# Mutating an antibody Fv against a DUF2200 domain-containing protein

Target, a DUF2200 domain-containing protein: MDMEKLFNFKLSKIYPLLVAKAQKKNRSEEEVIACIIWLTGYDEEKIKNILLSDITYKDFFVNAPCMNEKRYLVKGSICGIKIEAIEDPIYKDIRILDKLIDDLAKGKSLEKLLP

Starting Fv (heavy chain H: and light chain L:, each numbered sequentially): VH: DVQLQESGPSLVKPSQTLSLTCSVTGDTKTVKVLSWIRKFPGNRLEYMGFVNLFDITFYNPSLKSRISITRDTSKNQYYLDLNSVTTEDTATYYCANKSLDYWGQGTLVTVSA VL: DIVLTQSPATLSVTPGNSVSLSCRASQSVYKMLHWYQQKSHESPRLLIKYAKKLESGIPSRFSGSGSGTDFTLSINSVETEDFGMYFCQQGLSSPFTFGGGTKLEIK

Predicted structure:
């Protein structure tokens, strides 16, 4: 809820929640990882290694090797927040990931989600 | 407050490797991703690449395989190596954080026979 | 690579007058456009992030506007310390790129 609190959560605590949301709707952990790779440019091996660390959610995005230039094509609302209205760029990137996982859980194919 | 300082040779011969060090002092935790940028004669700026906390790098494709950016966490130092230099690599070299709001003072490197 | 074109290349102004500097991107960078000042023998100094967010310690006579492909840096009532080079930079995609600069000089 509070942006500062969200930034300081460990990625290792957030990641299982993203996976659980997808798995509840019969989507796989591999599909969640695909969304993260597309958004951030980390590869799967690096994501798995980083999850063993104490990195904060903010620093995961700060350290991203290549944020996808098409990420701002992701539009709409998540948790009552309109993504395009978000000013803070890290918070926007976090909510873009939330939106990708929400759409994954709603049945959208990776091909449509990750242009 | 954080301070960034570039150091290394001011003159390099063609075909050699240009090697620079960026030393980070003060609040060193502020610098999580370290970038290298250069400014050519004529005021053209080029983003060269970065290294992050996990030793993951990004290199500008214009530099291809000539560039290497590394770090030594125990010394709070970051390193730029640029191989096979030509006179076209003459520039002022800067280190900076990823968001480019903390810059070193810059160091002029001249590539000349 | 995203090309940033700055105009004019040189802008002569009498202190006290106001100016606008232009930056045009070859494709939309949304609001991921930043402005820097560089004075002689100094490193670049960040003035404006995300098209219009004024950085801490930067005088309020500086402002930024635009989104997409067309961006403007404005300086109200130019002061003598404002003379120097101004660069725009896109932060949307790697490699980050810079404009060619506008030299602001005394008339």
């Amino acid at each position: 809820m509070d942006m500062e609190k969200l930034f300081n959560f460990k990625l290792s605590k957030i990641y299982p929640l993203l996976v659980a949301k997808a798995q509840k709707k019969n989507r796989s952990e591999e599909e969640v990882i695909a969304c993260i790779i597309w958004l951030t440019g980390y590869d799967e091996e690096k994501i798995k290694n980083i999850l063993l660390s104490d990195i904060t959610y903010k620093d995961f995005f700060v350290n991203a090797p290549c944020m996808n230039e098409k990420r701002y094509l992701v539009k709409g609302s998540i948790c009552g927040i309109k993504i395009e209205a978000i000013e803070d760029p890290i918070y926007k990137d976090i909510r873009i990931l939330d939106k990708l996982i929400d759409d994954l859980a709603k049945g959208k194919s990776l091909e449509k989600l990750l242009p | 407050d954080v301070q960034l300082q570039e150091s290394g040779p001011s003159l390099v011969k063609p075909s050699q490797t240009l090697s620079l060090t960026c030393s980070v002092t003060g609040d060193t935790k502020t610098v999580k991703v370290l970038s290298w940028i250069r400014k050519f004669p004529g005021n053209r700026l080029e983003y060269m690449g970065f290294v992050n906390l996990f030793d993951i790098t990004f290199y500008n494709p214009s530099l291809k395989s000539r560039i290497s950016i590394t770090r030594d966490t125990s010394k709070n130092q970051y390193y730029l190596d640029l191989n096979s230099v030509t006179t076209e690599d003459t520039a002022t070299y800067y280190c900076a954080n990823k968001s480019l709001d903390y810059w070193g003072q810059g160091t002029l490197v001249t590539v000349s026979a | 690579d995203i090309v940033l074109t700055q105009s004019p290349a040189t802008l002569s102004v009498t202190p006290g007058n106001s100016v606008s500097l232009s930056c045009r991107a070859s494709q939309s960078v949304y609001k991921m456009l930043h402005w820097y000042q560089q004075k002689s023998h100094e490193s670049p100094r960040l003035l404006i992030k995300y098209a219009k967010k004024l950085e801490s310690g930067i005088p309020s006579r500086f402002s930024g506007s635009g989104s997409g492909t067309d961006f403007t840096l404005s300086i109200n009532s130019v002061e003598t310390e404002d003379f120097g080079m101004y660069f725009c930079q896109q932060g949307l995609s790697s490699p980050f790129t810079f404009g060619g600069g506008t030299k602001l000089e005394i008339k």

All structures and binding effects were computed rather than measured.

## 1. H:K98W

Relative to the starting Fv, the first template, H:K98W was predicted to bind far worse. In CDR-H3, H:Lys98 had hydrogen-bonded to the backbone of target Val62 and Ala64, whereas the mutant could not be placed reliably on the target. A rigid indole probably could not reach backbone carbonyls as the flexible amine had.

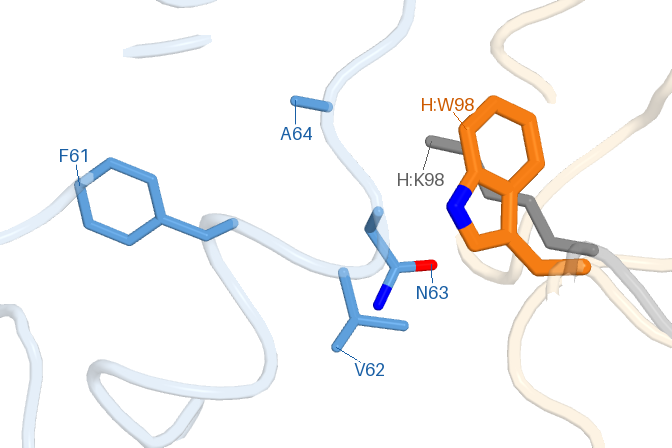
H:K98W overlaid on the template pose, with the old side chain gray, the new one orange and target Val62, Asn63 and Ala64 blue. In every panel, a dashed line is a polar contact in that particular model; the text counts only contacts that most of the models share.

## 2. H:F50W

Against the template, H:F50W lost heavily on predicted binding. H:Phe50 in CDR-H2 had rested on target Pro65, a typical pairing of an aromatic face with a proline ring. Tryptophan yielded no trustworthy pose, perhaps because its larger ring fitted poorly against this target loop.

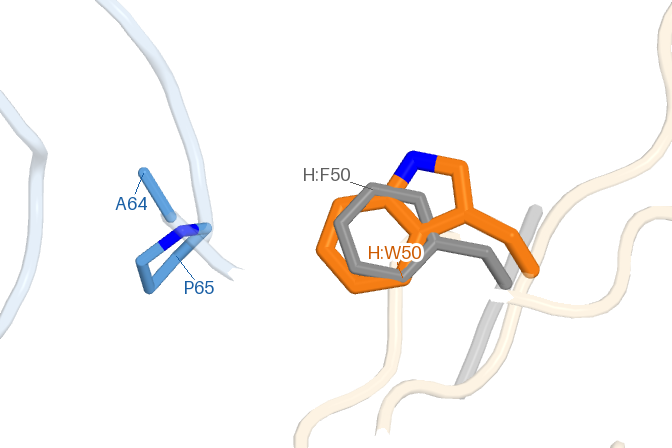
H:F50W beside target Ala64 and Pro65.

## 3. L:Y30S

Carrying L:Y30S, the Fv was predicted to be a weaker binder than the template. This CDR-L1 position still touched target Tyr72, but the hydrogen bond from the L:Leu92 backbone to target Arg71 disappeared. Serine probably offered the target's ring less packing surface than tyrosine had.

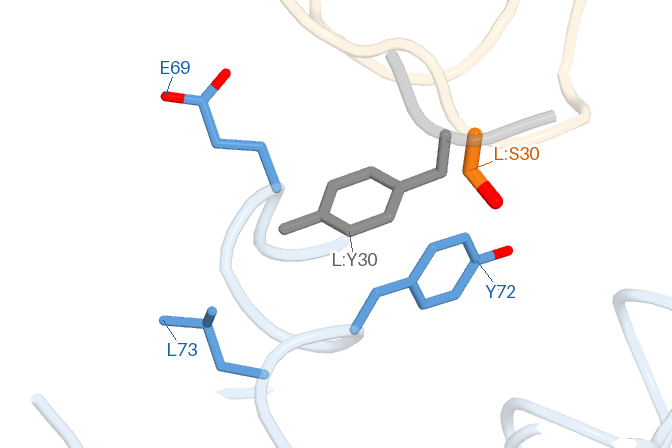
L:Y30S with target Glu69, Tyr72 and Leu73.

## 4. L:Q27R

With L:Q27R, the modelled Fv appeared to bind more tightly. L:Gln27 in CDR-L1 had only grazed Glu69, on a target helix, while arginine formed a salt bridge with it. Added reach and a complementary charge likely made a marginal contact useful. The mutant became the template.

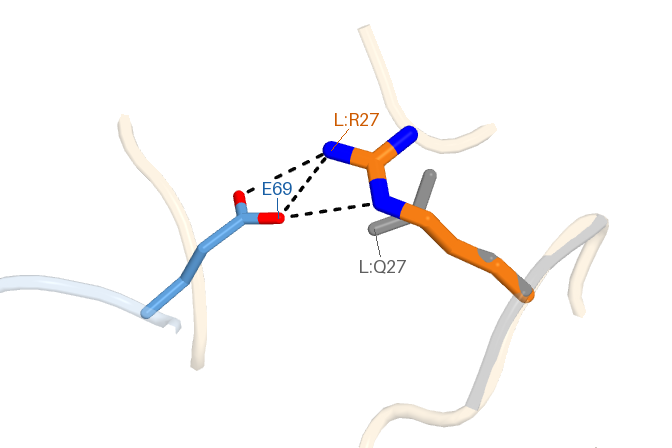
L:Q27R beside target Glu69.

## 5. H:K32R

Introduced into the template, H:K32R produced a loss in predicted binding. Like lysine at this CDR-H1 position, arginine lay against target Asp59 and formed a salt bridge with it, and it also reached target Val62. These contacts did not explain the loss.

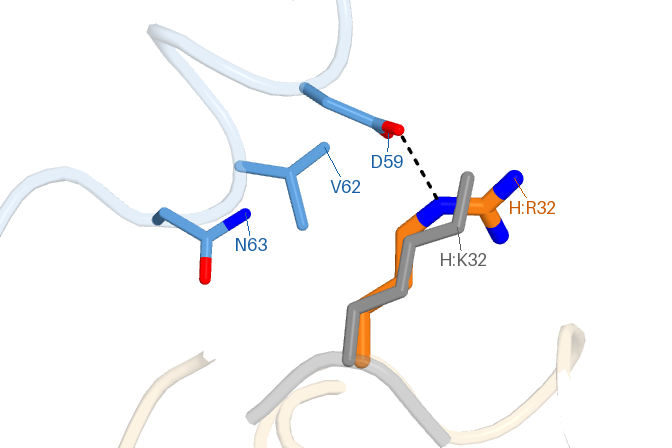
H:K32R with target Asp59, Val62 and Asn63.

## 6. H:K32T

Once H:K32T was introduced, the computed interaction persisted at about the same strength. Threonine exchanged lysine's contacts with target Asp59 for a hydrogen bond to target Asn63, and L:Ser93 lost its packing against target Glu69. The salt bridge seemed replaceable by another polar contact, although the template kept lysine.

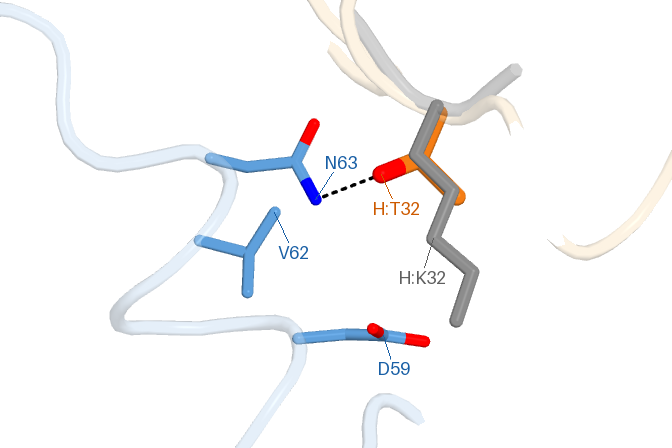
H:K32T near target Asp59, Val62 and Asn63.

## 7. H:F54L

Relative to the template, H:F54L was expected to bind far worse. H:Phe54 in CDR-H2 had spanned target Ile50, Ile55 and Asn63, but leucine reached only Ile50. Packing was also lost between H:Val33 and target Val62 and Asn63, and between H:Leu53 and that same asparagine. Hydrophobicity alone seemed insufficient: the broad ring probably covered the patch and helped seat its neighbours.

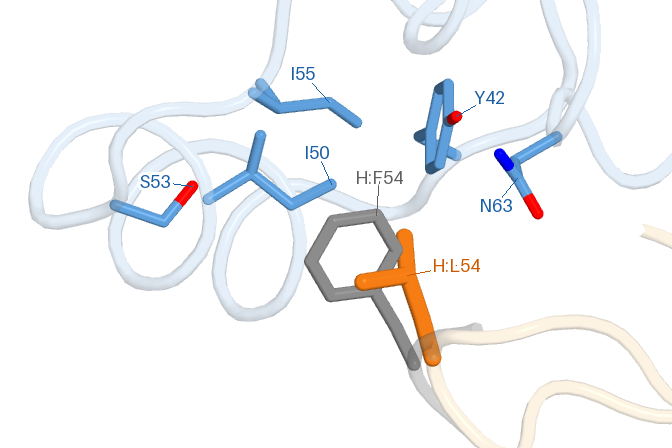
H:F54L among target Ile50, Ile55 and Asn63.

## 8. L:S94P

Against the template, L:S94P won on predicted binding. Serine in CDR-L3 had hardly met Cys66, in a target loop, whereas proline settled against it. The ring supplied nonpolar surface and may also have stiffened CDR-L3. The mutation joined L:Q27R in the template.

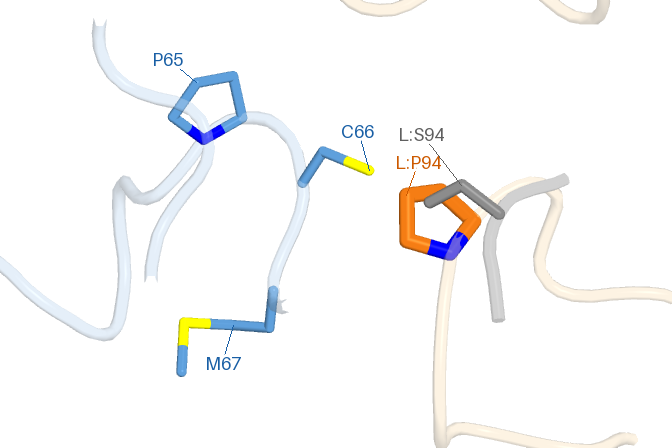
L:S94P beside target Pro65, Cys66 and Met67.

## 9. H:L53Q

Carrying H:L53Q, the Fv was modelled as a far weaker binder than the template. H:Leu53 in CDR-H2 had leaned on target Asn63 and hydrogen-bonded to it through its own backbone. No dependable pose emerged for the mutant. Glutamine could in principle make the same backbone bond, so the loss of leucine's nonpolar shape was the likelier cause.

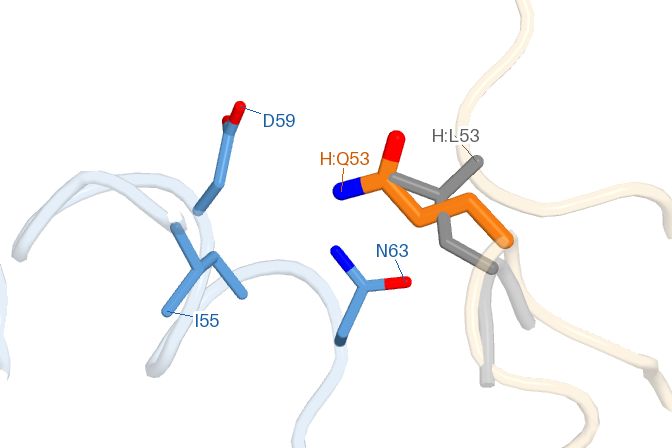
H:L53Q overlaid on the template pose near target Ile55, Asp59 and Asn63.

## 10. L:S93Y

With L:S93Y, the Fv was predicted to bind much less tightly. In the template, L:Ser93 of CDR-L3 had hydrogen-bonded to the backbone of target Met67 and touched target Glu69. The mutant's placement was uncertain, and a bulky phenol may simply not have fitted so close to the target backbone.

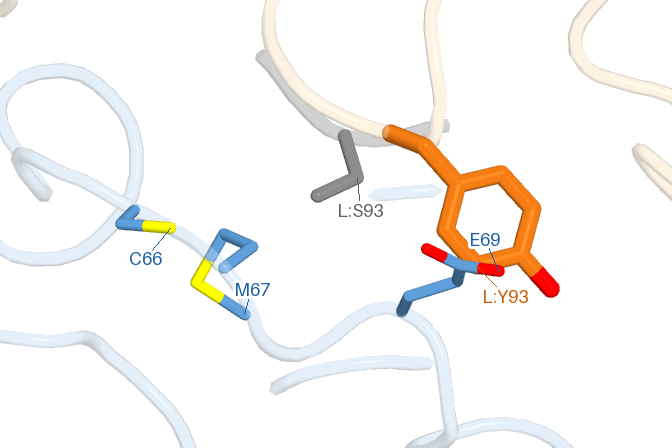
L:S93Y overlaid on the template pose beside target Cys66, Met67 and Glu69.

## 11. H:F50W

Introduced into the template that now held L:Q27R + L:S94P, H:F50W again produced a large loss in computed binding. This time a pose was available, with tryptophan lying on target Pro65 as phenylalanine had. H:Lys32 gained contact with target Val62, but L:Met32 and L:Ser93 lost their packing against target Pro89 and Glu69, respectively, and the L:Leu92 backbone lost its bond to target Arg71. The extra bulk seemed to disturb how the light chain met the target.

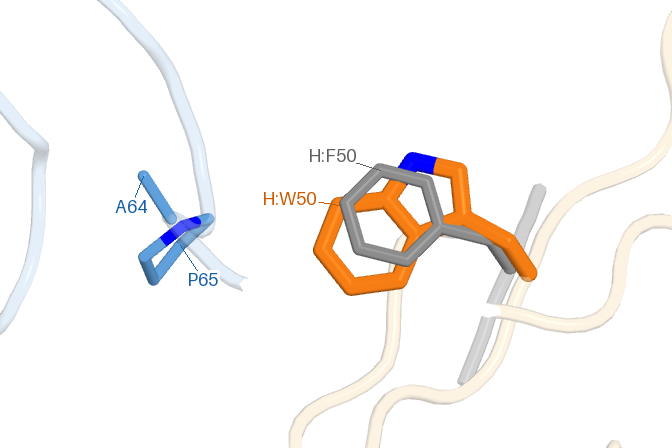
H:F50W with target Ala64 and Pro65.

## 12. L:Y50F

Once L:Y50F was introduced, predicted binding remained about the same. Both rings sat against target Pro89, suggesting that the hydroxyl contributed little at this CDR-L2 position. Tyrosine stayed in the template.

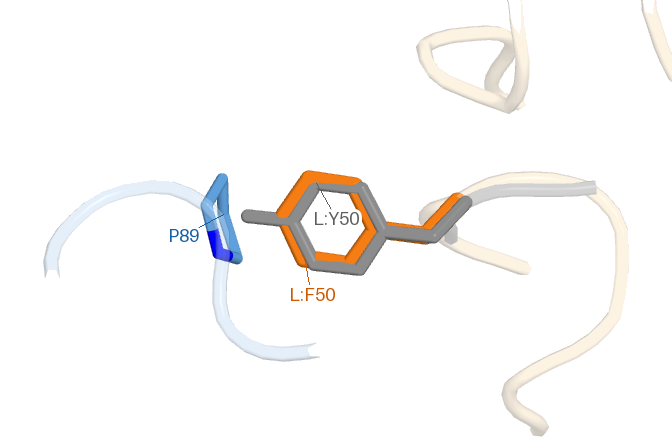
L:Y50F beside target Pro89.

## 13. L:P94A

Relative to the template, L:P94A was predicted to bind worse. Proline's contact with target Cys66 vanished, and alanine found no lasting partner. A new hydrogen bond from the H:Phe54 backbone to target Lys46 evidently did not compensate. As with serine, a small side chain seemed a poor substitute for the ring.

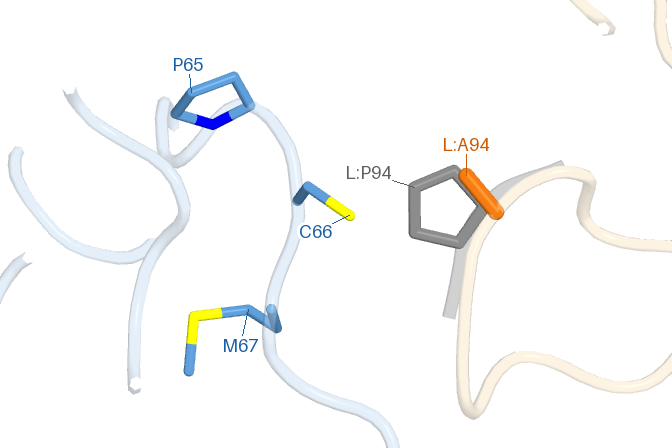
L:P94A near target Pro65, Cys66 and Met67.

## 14. L:M32E

Against the template, L:M32E came out ahead on computed binding. L:Met32 in CDR-L1 had touched target Tyr72 and Pro89. Glutamate gave up the proline contact but kept the packing against target Tyr72, hydrogen-bonded to it and formed a salt bridge with target Arg71. Elsewhere, the H:Phe54 backbone gained a bond to target Lys46, while the L:Leu92 backbone lost its bond to target Arg71. A carboxylate probably suited the adjacent positive charge and hydroxyl better than methionine had. The mutation was carried forward.

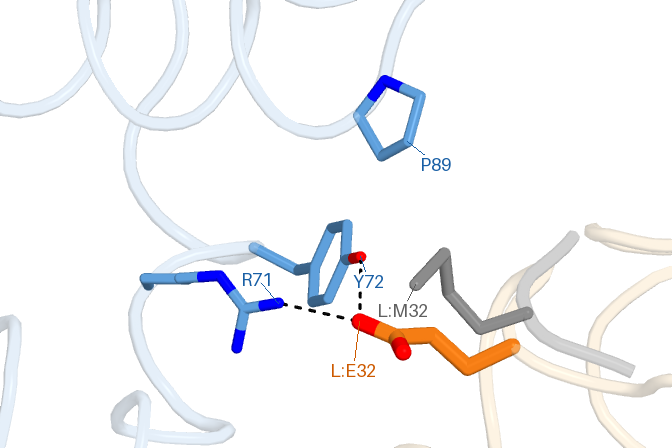
L:M32E with target Arg71, Tyr72 and Pro89.

## 15. H:K98N

Carrying H:K98N, the Fv was expected to be a much weaker binder than the template. Here H:Lys98 had lain along target Val62 and hydrogen-bonded to its backbone. Asparagine, like tryptophan, gave no reliable complex. Although it can donate hydrogen bonds, it lacks the length and charge that this site probably required.

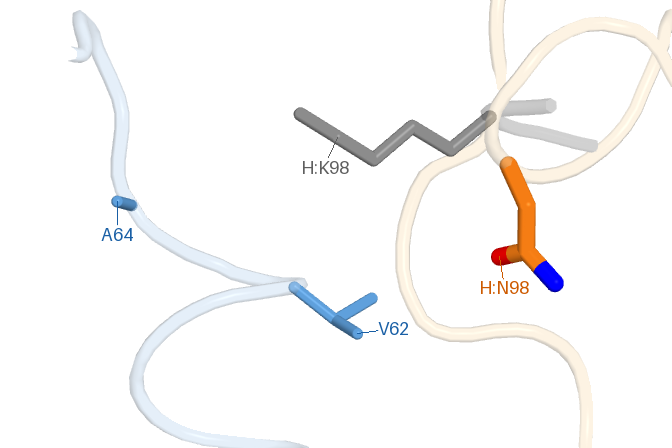
H:K98N overlaid on the template pose near target Val62 and Ala64.

## 16. H:N52Y

With H:N52Y, the modelled Fv appeared to bind far less tightly. H:Asn52 in CDR-H2 had nestled against target Asn63 and hydrogen-bonded to its backbone. Tyrosine still touched and hydrogen-bonded to that residue, though no longer to its backbone, and the pose shifted. H:Leu53 lost its bond and packing to target Asn63, and H:Val33 left target Val62. The ring likely displaced these neighbours.

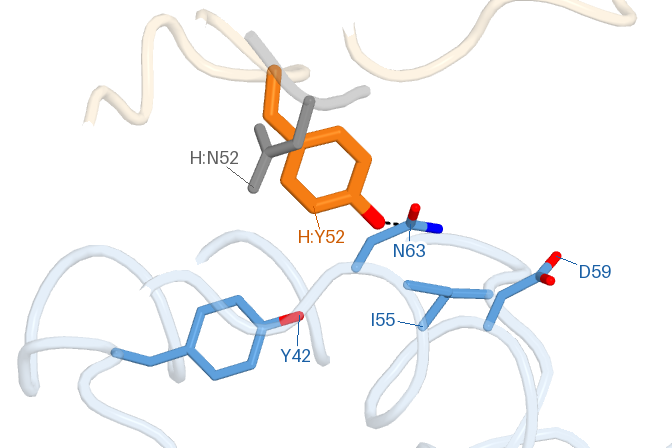
H:N52Y among target Tyr42, Ile55, Asp59 and Asn63.

## 17. H:N52F

Introduced into the template, H:N52F produced a large drop in predicted binding. Phenylalanine contacted target Tyr42, Ile50, Ile55 and Asn63, while H:Phe54 reached target Asn49 and H:Lys98 bonded to the backbone of target Ala64. However, asparagine's bond to the target backbone was gone, along with the same H:Leu53 and H:Val33 contacts lost with tyrosine. The close fit around target Asn63 apparently mattered more than wider hydrophobic contact.

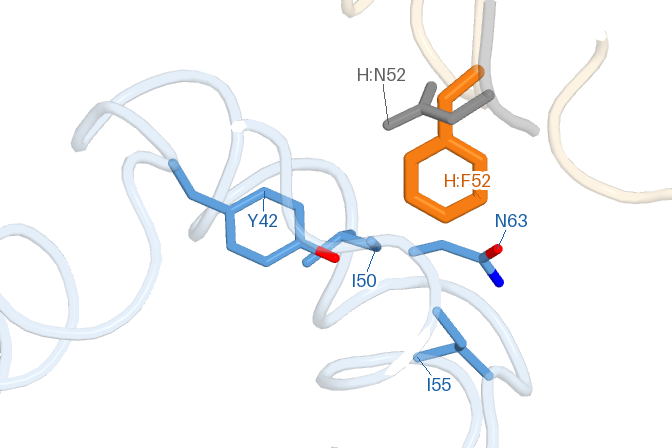
H:N52F among target Tyr42, Ile50, Ile55 and Asn63.

## Final design

The best design carried L:Q27R + L:M32E + L:S94P and was predicted to bind far better than the starting Fv, with a confidently modelled interface.

Final sequence: VH: DVQLQESGPSLVKPSQTLSLTCSVTGDTKTVKVLSWIRKFPGNRLEYMGFVNLFDITFYNPSLKSRISITRDTSKNQYYLDLNSVTTEDTATYYCANKSLDYWGQGTLVTVSA VL: DIVLTQSPATLSVTPGNSVSLSCRASRSVYKELHWYQQKSHESPRLLIKYAKKLESGIPSRFSGSGSGTDFTLSINSVETEDFGMYFCQQGLSPPFTFGGGTKLEIK

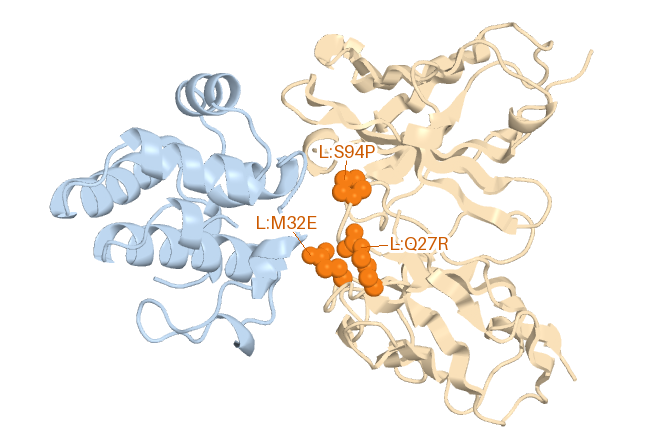
The final complex, with the target pale blue, the Fv pale orange and the side chains of L:Q27R + L:M32E + L:S94P as orange spheres.

## What the predictions favored

On the heavy chain, the predictions favored preserving the fit around target Val62 to Pro65. That meant a compact polar H:Asn52 and a nonpolar H:Leu53 at target Asn63, a long cationic H:Lys98 reaching the target backbone, and phenyl rings at H:Phe50 for target Pro65 and H:Phe54 for target Ile50 and Ile55. H:Lys32 could give way to threonine, but arginine was disfavored.

On the light chain, they favored complementary charges, with L:Arg27 facing target Glu69 and L:Glu32 facing target Arg71 and Tyr72. Rings suited the packing sites: L:Pro94 at target Cys66, L:Tyr30 at target Tyr72, and either L:Tyr50 or phenylalanine at target Pro89.

They argued against bulkier aromatics in place of H:Phe50, H:Asn52, H:Lys98 or L:Ser93, smaller residues in place of H:Phe54, H:Lys98, L:Tyr30 or L:Pro94, and a polar amide in place of H:Leu53.